# Redesigning a minibinder against a bacterial DNA repair methyltransferase

The target is methylated-DNA--[protein]-cysteine S-methyltransferase from Pseudomonadota.

Target sequence: MVPEDDAVAHVAAQLAAYFRRELQVFDLPLAPVGNAFLREAWSHLARVPYGTTITYGDLAQRLDKPTSARAIGRANAINPISIIVPCHRVIGADGKLTGYSGGLERKAALLRLEGVNAGWAGHEPARLL

Starting binder: MSREDRLILQELYDTAAYLVRRRRRRGASRRAVRRFLRVFFRELSEFFPDRAREFRRAERRLL

Every structure and binding effect described here is computed, so however plausible, none is a measurement.

## Step 1: Leu7, Gln10, Leu19 and Arg22

The binder takes asparagine in place of Leu7, tyrosine in place of Gln10, threonine in place of Leu19 and glutamine in place of Arg22. On the target, Leu7 lies against Glu105, Arg106 and Ala109, Gln10 grazes Arg106, Leu19 meets Leu30, and Arg22 hydrogen-bonds to Ala31's backbone.

Carrying these substitutions, the binder is predicted to bind far worse than the incumbent, the best design so far. No reliable pose emerges. Losing two greasy leucines may contribute, but the changes cannot be separated.

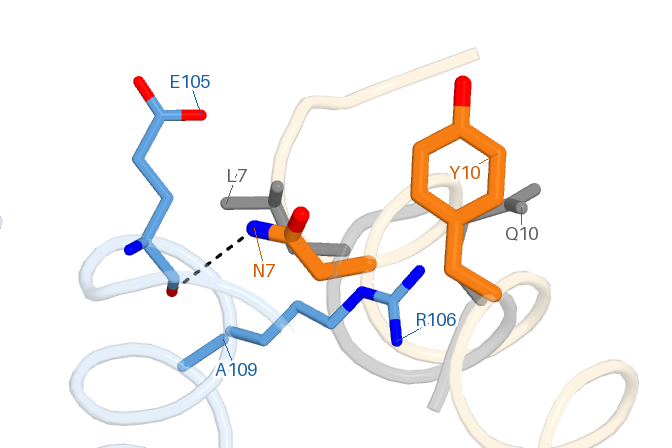
Asn7 and Tyr10 near target Glu105, Arg106 and Ala109, with old side chains gray, new ones orange and target residues blue. Here and below, any dashes link polar atoms that lie close in one sampled model; only those that persist from model to model count as bonds in the text.

## Step 2: Leu9

Glutamine goes in place of Leu9, which rests on the target's Phe19 from the binder's first helix.

The predicted effect is a reduction in binding. Gln9 finds no lasting partner, the pose shifts, and binder Asp5 loses its salt bridge to target Arg21. A polar amide probably covers the aromatic ring less well than leucine.

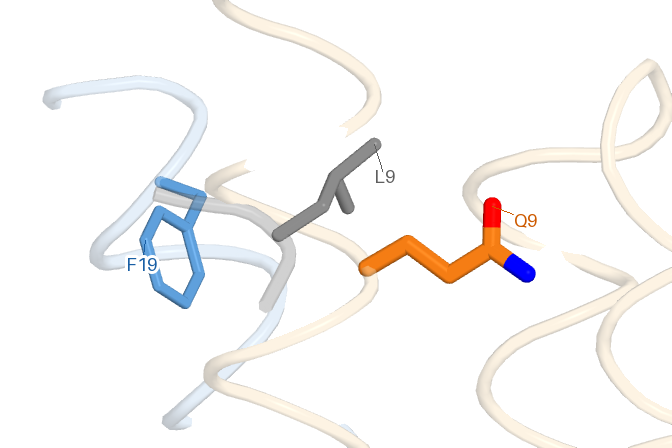
Glutamine in place of Leu9, with target Phe19.

## Step 3: Glu43 and Phe48

The binder gets threonine in place of Glu43 and leucine in place of Phe48. Glu43, in the second helix, touches target Ala16 and pairs with Arg20. Phe48, in the following loop, contacts target Phe19.

What follows in the model is stronger binding, and this becomes the incumbent. The binder resettles, with Thr43 on target Ala9, Ala12 and Ala13, and Leu48 on Ala16, Phe19 and Arg20. Smaller side chains may let the helix nestle against this alanine-rich face, though neither is tested alone.

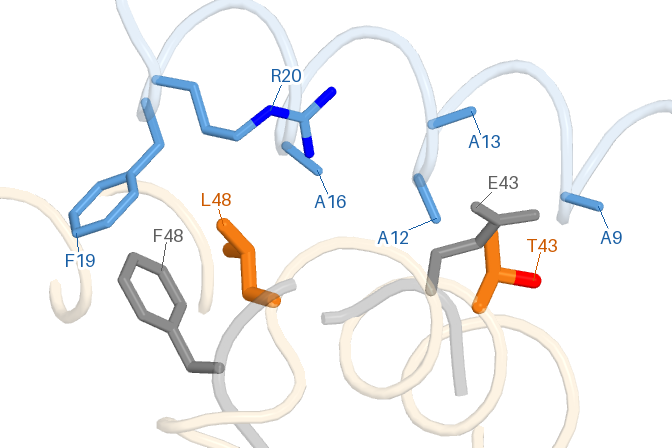
Thr43 and Leu48 with target Ala9, Ala12, Ala13, Ala16, Phe19 and Arg20, the old binder laid onto the new pose.

## Step 4: Ile8

Next is histidine in place of Ile8, which sits among the target's Phe19, Ala109, Leu110 and Leu113.

Binding is expected to increase, and His8 is carried forward. It keeps only Phe19 and Leu113, while binder Glu11 and Leu12 gain contact with Phe19 and binder Asp5 and Leu9 lose it. The rearrangement may help, but the contacts offer no clear explanation.

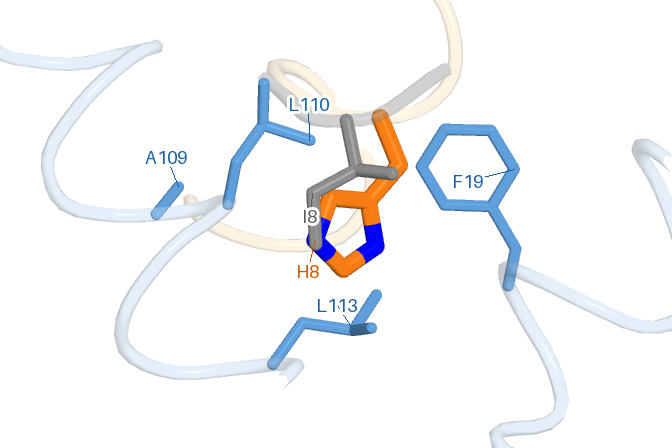
Histidine in place of Ile8, with target Phe19, Ala109, Leu110 and Leu113.

## Step 5: Glu11, Tyr18, Arg23 and Leu44

This step puts tyrosine in place of Glu11, alanine in place of Tyr18, leucine in place of Arg23 and methionine in place of Leu44. Glu11 hydrogen-bonds to target Tyr100 and salt-bridges Arg106, amid Phe19, Ile83 and Leu110. Tyr18 covers target Pro80 and Ile81, Arg23 brushes Val8, and Leu44 meets Ala12 and Ala16.

The variant is predicted to bind far worse. Tyr11 reaches target Ile83's backbone but forfeits the bonds to Tyr100 and Arg106, and Ala18 hardly reaches Pro80. Either loss could matter. Leu23 finds target Pro3, and Met44 keeps both alanines.

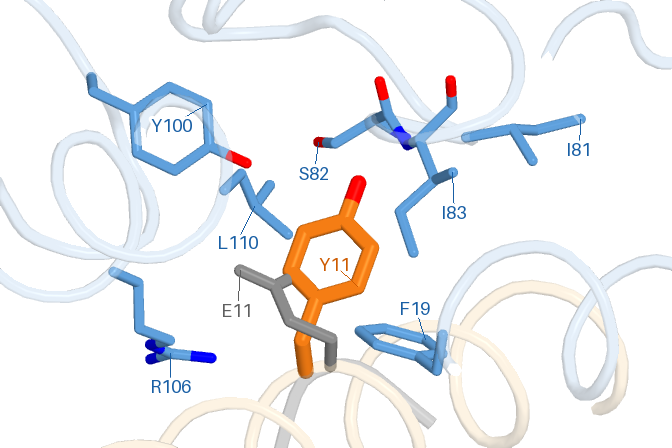
Tyrosine in place of Glu11, with target residues including Ile83, Tyr100 and Arg106.

## Step 6: Leu7 and Glu11

Tyrosine in place of Glu11 now comes with phenylalanine in place of Leu7, the residue against target Glu105, Arg106 and Ala109.

The computed effect is a large reduction in binding. Phe7 keeps leucine's partners, whereas Tyr11 again lacks glutamate's hydrogen bond and salt bridge. That makes position 11 the likelier cause, without clearing Phe7.

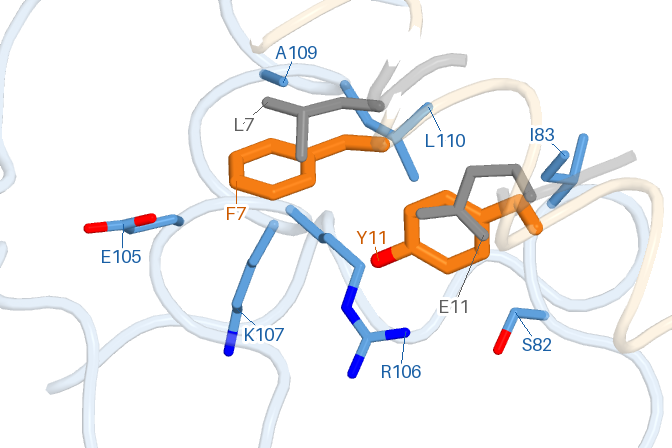
Phe7 and Tyr11 with target residues including Ile83, Glu105, Arg106 and Ala109.

## Step 7: Leu12, Tyr18, Arg35 and Leu44

The substitutions are arginine in place of Leu12, leucine in place of Tyr18, and threonine in place of both Arg35 and Leu44. On the target, Leu12 touches Leu15 and Phe19, Tyr18 covers Pro80 and Ile81, Arg35 pairs with Asp5, and Leu44 meets Ala12 and Ala16.

Modelled binding is severely impaired, with no dependable pose. Pushing arginine's charge into a hydrophobic patch is one plausible cause among several.

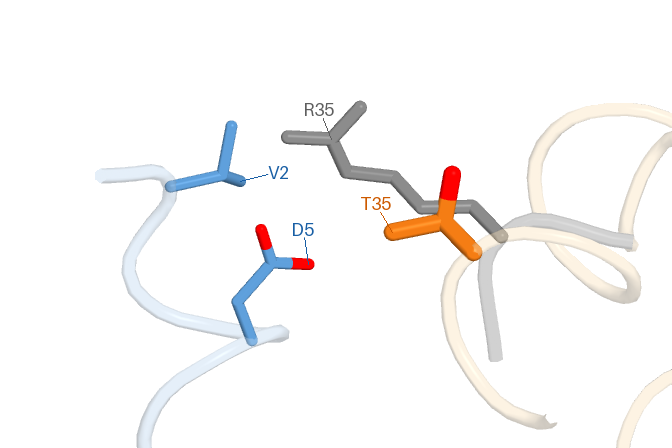
Threonine in place of Arg35 near target Val2 and Asp5, the variant laid onto the earlier pose.

## Step 8: Arg3, Tyr18, Phe36 and Leu48

The binder takes tyrosine in place of both Arg3 and Phe36, phenylalanine in place of Tyr18 and valine in place of Leu48. Arg3 salt-bridges target Glu105, Phe36 touches Val8, Tyr18 covers Pro80 and Ile81, and Leu48 meets Ala16 and Arg20.

Binding is expected to fall sharply. Tyr3 trades the salt bridge for contact with target Leu129, Phe18 loses Ile81, and the shorter Val48 only skims its partners. Tyr36's new hydrogen bond to target Glu4 apparently cannot compensate.

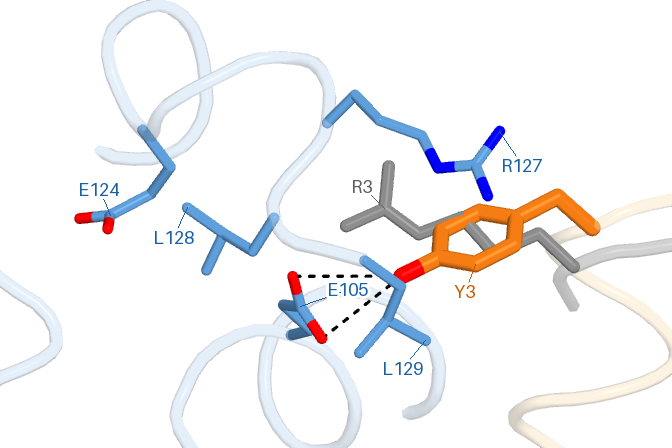
Tyrosine in place of Arg3, with target residues including Glu105 and Leu129.

## Step 9: Arg3 and Glu4

Lysine goes in place of Arg3 and isoleucine in place of Glu4. The originals form salt bridges with target Glu105 and Arg112, respectively, and Glu4 also touches Ala109.

Carrying this pair, the binder is predicted to bind worse than the incumbent. Neither newcomer holds a stable contact, although lysine keeps the positive charge. The two missing bridges probably account for the decline.

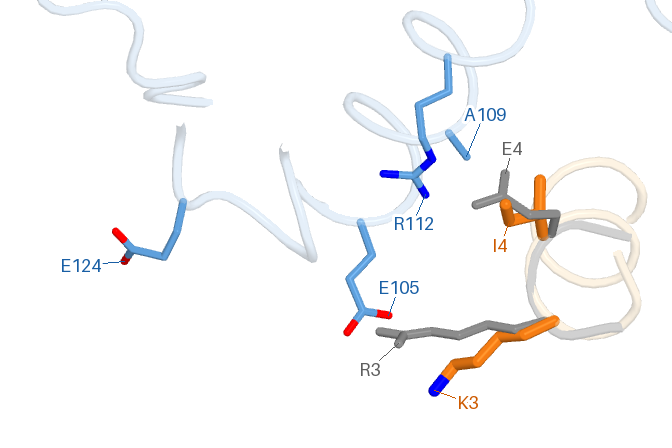
Lys3 and Ile4 with target Glu105, Ala109, Arg112 and Glu124.

## Step 10: Glu4

The only substitution is phenylalanine in place of Glu4, the partner of target Arg112 and Ala109.

The predicted effect is a steep loss of binding. Phe4 makes no lasting contact, and binder Leu7, His8 and Glu11 lose target Ala109, Leu113 and Phe19, respectively. The salt bridge may steady this whole stretch of helix.

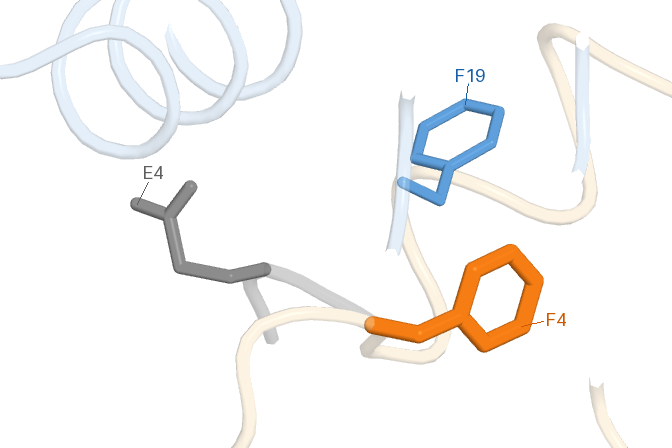
Phenylalanine in place of Glu4, with target Phe19 and the old binder laid onto the new pose.

## Step 11: Glu4, His8, Gln10 and Thr43

This step brings aspartate in place of Glu4, tyrosine in place of His8, and glutamate in place of both Gln10 and Thr43. On the target, Glu4 pairs with Arg112, His8 touches Phe19 and Leu113, Gln10 meets Arg106, and Thr43 covers Ala9, Ala12 and Ala13.

What follows is a major predicted impairment. Yet Asp4 keeps its bridge, Tyr8 adds target Ala109 and Leu110, and Glu10 pairs with Arg106. These gains may be outweighed by Glu43 retaining only Ala12 and binder Glu11 slipping off Phe19 and Leu110.

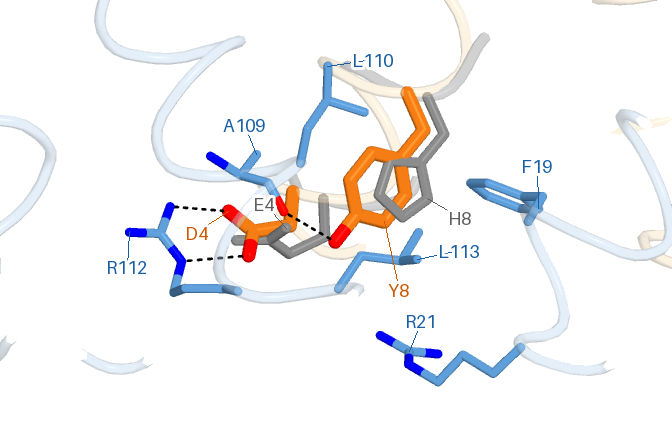
Asp4 and Tyr8 with target residues including Phe19, Ala109, Arg112 and Leu113.

## Step 12: Thr15, Arg30, Phe47 and Phe55

The binder gets isoleucine in place of Thr15, glutamate in place of Arg30, arginine in place of Phe47 and leucine in place of Phe55. Thr15 grazes target Leu15, while Phe47 touches Ala13 and Ala16 and hydrogen-bonds to Arg20 through the backbone. The other two have no regular target partners.

Binding is expected to increase, and all four enter the incumbent. Ile15 packs against target Leu15 and Ile81, a hydrophobic match that may explain the gain, though it is not isolated. Arg47 keeps Ala16 and the backbone bond but brings a like charge near Arg20. Glu30 and Leu55 remain off the interface.

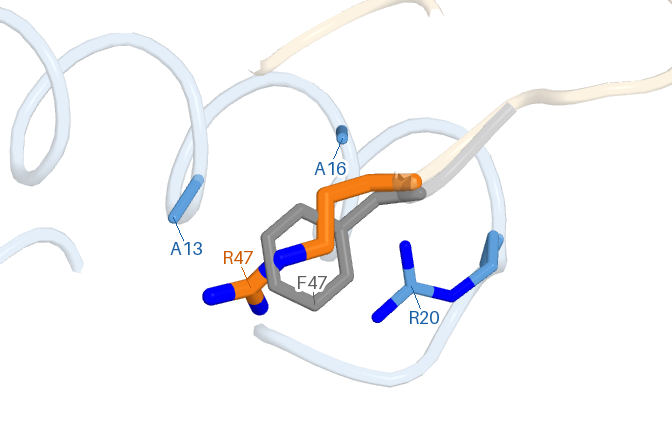
Arginine in place of Phe47, with target Ala13, Ala16 and Arg20.

## Step 13: Glu4

Serine goes in place of Glu4, which still pairs with target Arg112.

The variant is predicted to bind worse than the new incumbent. Ser4 only brushes Ala109 and Arg112, and binder Glu11 loses target Phe19 and Leu110. Short and uncharged, serine seems a poor stand-in for the acid.

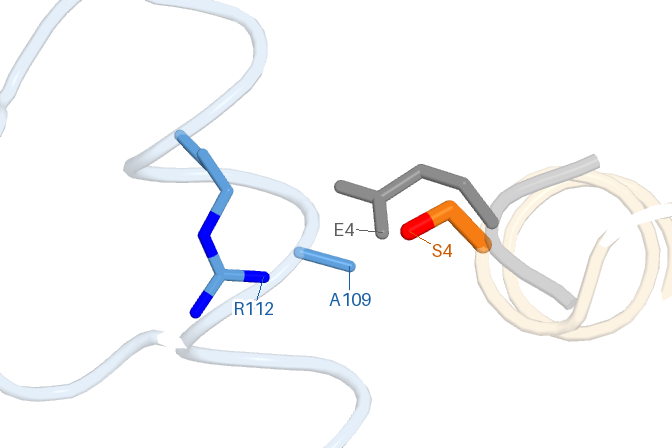
Serine in place of Glu4, with target Ala109 and Arg112.

## Step 14: Glu4, Glu11, Phe40 and Leu48

The binder takes arginine in place of Glu4, valine in place of Glu11, methionine in place of Phe40 and alanine in place of Leu48. The glutamates bridge to target Arg112 and Arg106. Phe40 spans target Val8, Ala12 and Leu15, and Leu48 meets Ala16 and Arg20.

The computed effect is a large drop in binding, and no convincing pose forms. Removing both acids while trimming two hydrophobic side chains probably takes away too much support.

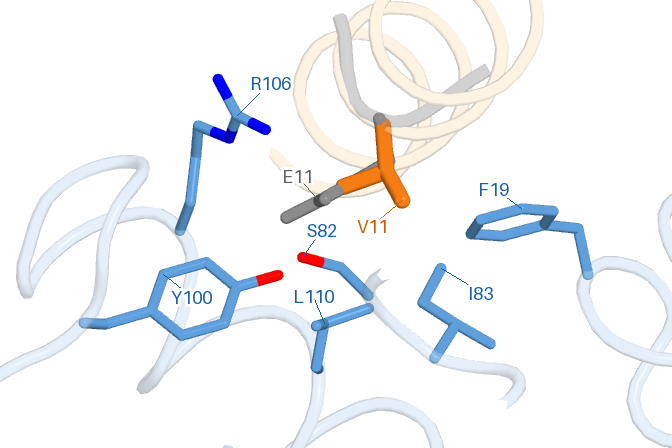
Valine in place of Glu11 near target Ile83, Tyr100 and Arg106, the variant laid onto the earlier pose.

## Step 15: Phe40

Serine alone goes in place of Phe40, the second helix's contact with target Val8, Ala12 and Leu15.

Modelled binding is greatly impaired. Ser40 reaches only Val8, the pose shifts, and even the distant bridge from binder Glu4 to target Arg112 breaks. The large ring appears to help seat the entire binder.

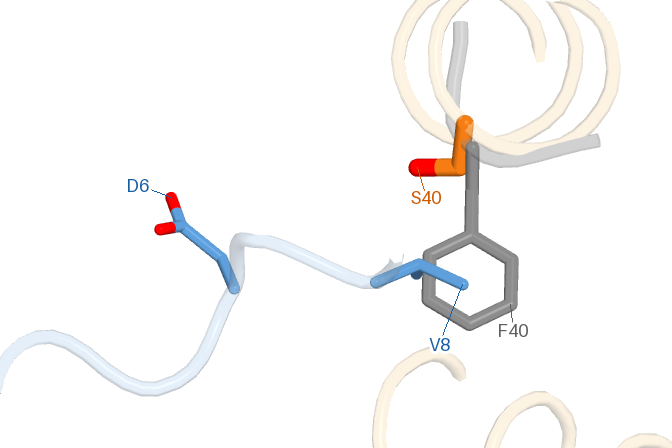
Serine in place of Phe40, with target Asp6 and Val8 and the old binder laid onto the new pose.

## Step 16: Glu4, Glu11, Phe40 and Leu48

This step puts glycine in place of Glu4, leucine in place of Phe40, and lysine in place of both Glu11 and Leu48. The originals supply the bridges to target Arg112 and Arg106 and packing from Val8 to Arg20.

Binding is expected to decrease greatly. No trustworthy pose is available, but the lysines would plausibly be repelled by target Arg106 and Arg20.

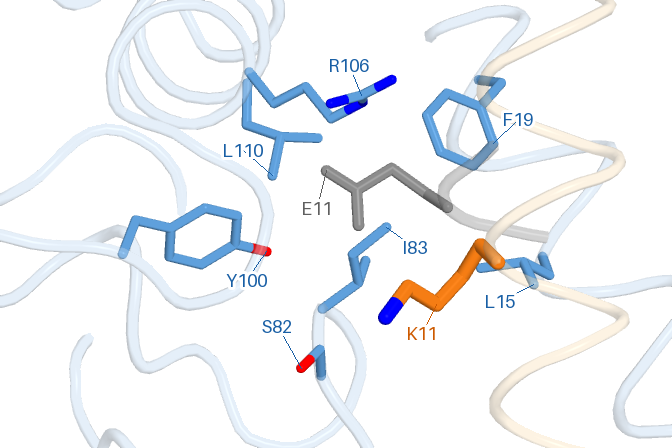
Lysine in place of Glu11, with target residues including Phe19, Tyr100 and Arg106.

## Step 17: Glu4

Glycine in place of Glu4, the partner of target Arg112, now appears alone.

Carrying it, the binder is predicted to bind worse. Gly4 holds no contact, and binder Arg3 also loses its bridge to target Glu105. Besides lacking charge, glycine may loosen the helix. The decline is milder than in step 16, suggesting the other substitutions there added harm.

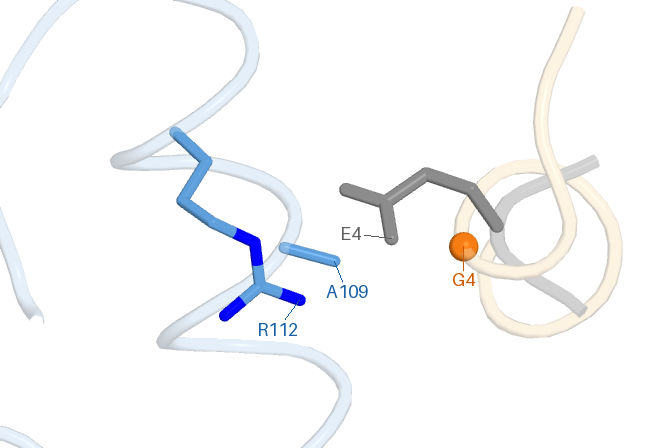
Glycine in place of Glu4, with target Ala109 and Arg112.

## Step 18: Glu11 and Phe36

Aspartate goes in place of Glu11 and histidine in place of Phe36. Glu11 bonds to target Tyr100 and Arg106 amid Phe19, Ile83 and Leu110, while Phe36 touches Val8.

The predicted effect is reduced binding. Asp11 preserves both polar bonds but loses Phe19 and Leu110, hinting that glutamate's length matters. His36 keeps Val8 and adds a hydrogen bond to target Asp5, and its share in the result is unknown.

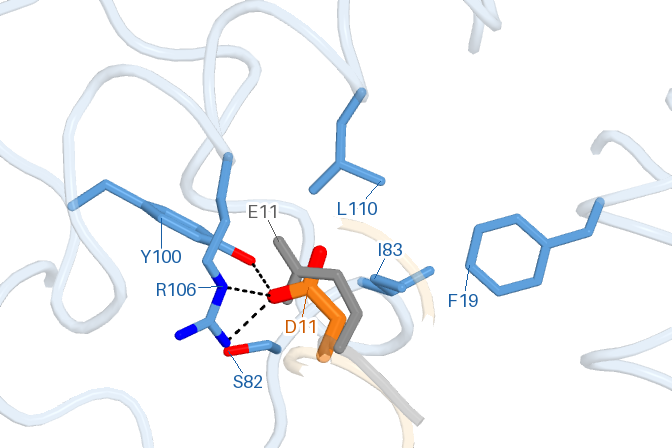
Aspartate in place of Glu11, with target residues including Phe19, Tyr100, Arg106 and Leu110.

## What this target wants

The best design comes from step 12 and is predicted to bind far better than the start. It carries His8, Ile15, Glu30, Thr43, Arg47, Leu48 and Leu55.

Final binder: MSREDRLHLQELYDIAAYLVRRRRRRGASERAVRRFLRVFFRTLSERLPDRARELRRAERRLL

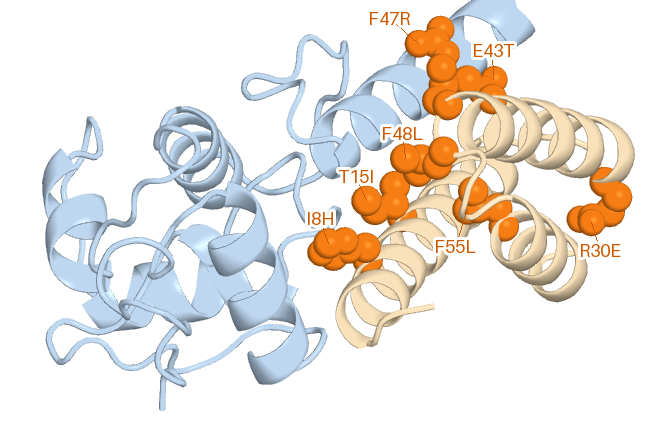
The final complex, with the target pale blue, the binder pale orange and side chains that differ from the start as orange spheres.

Along the binder's first helix, the predictions favor complementary charges: Arg3 for target Glu105, Glu4 for Arg112, and Glu11 for Arg106 and Tyr100. The evidence is firmest for Glu4, since Glu11 and Arg3 change only alongside other residues. His8 is preferred over isoleucine beside target Phe19 and Leu113. The best design also keeps nonpolar packing from Leu7 at target Ala109, Leu12 and Ile15 around Leu15, and Tyr18 over Pro80 and Ile81.

Along the second helix and its loop, the predictions favor a large hydrophobic Phe40 over target Val8, Ala12 and Leu15, with compact Thr43 and aliphatic Leu44 and Leu48 along the alanine-rich face.

They argue against removing the acid at position 4, shrinking Phe40 to serine and, less conclusively, swapping Glu11 or putting charge into the hydrophobic patches. Extra contacts alone do not ensure better predicted binding, particularly when established ones are lost in exchange.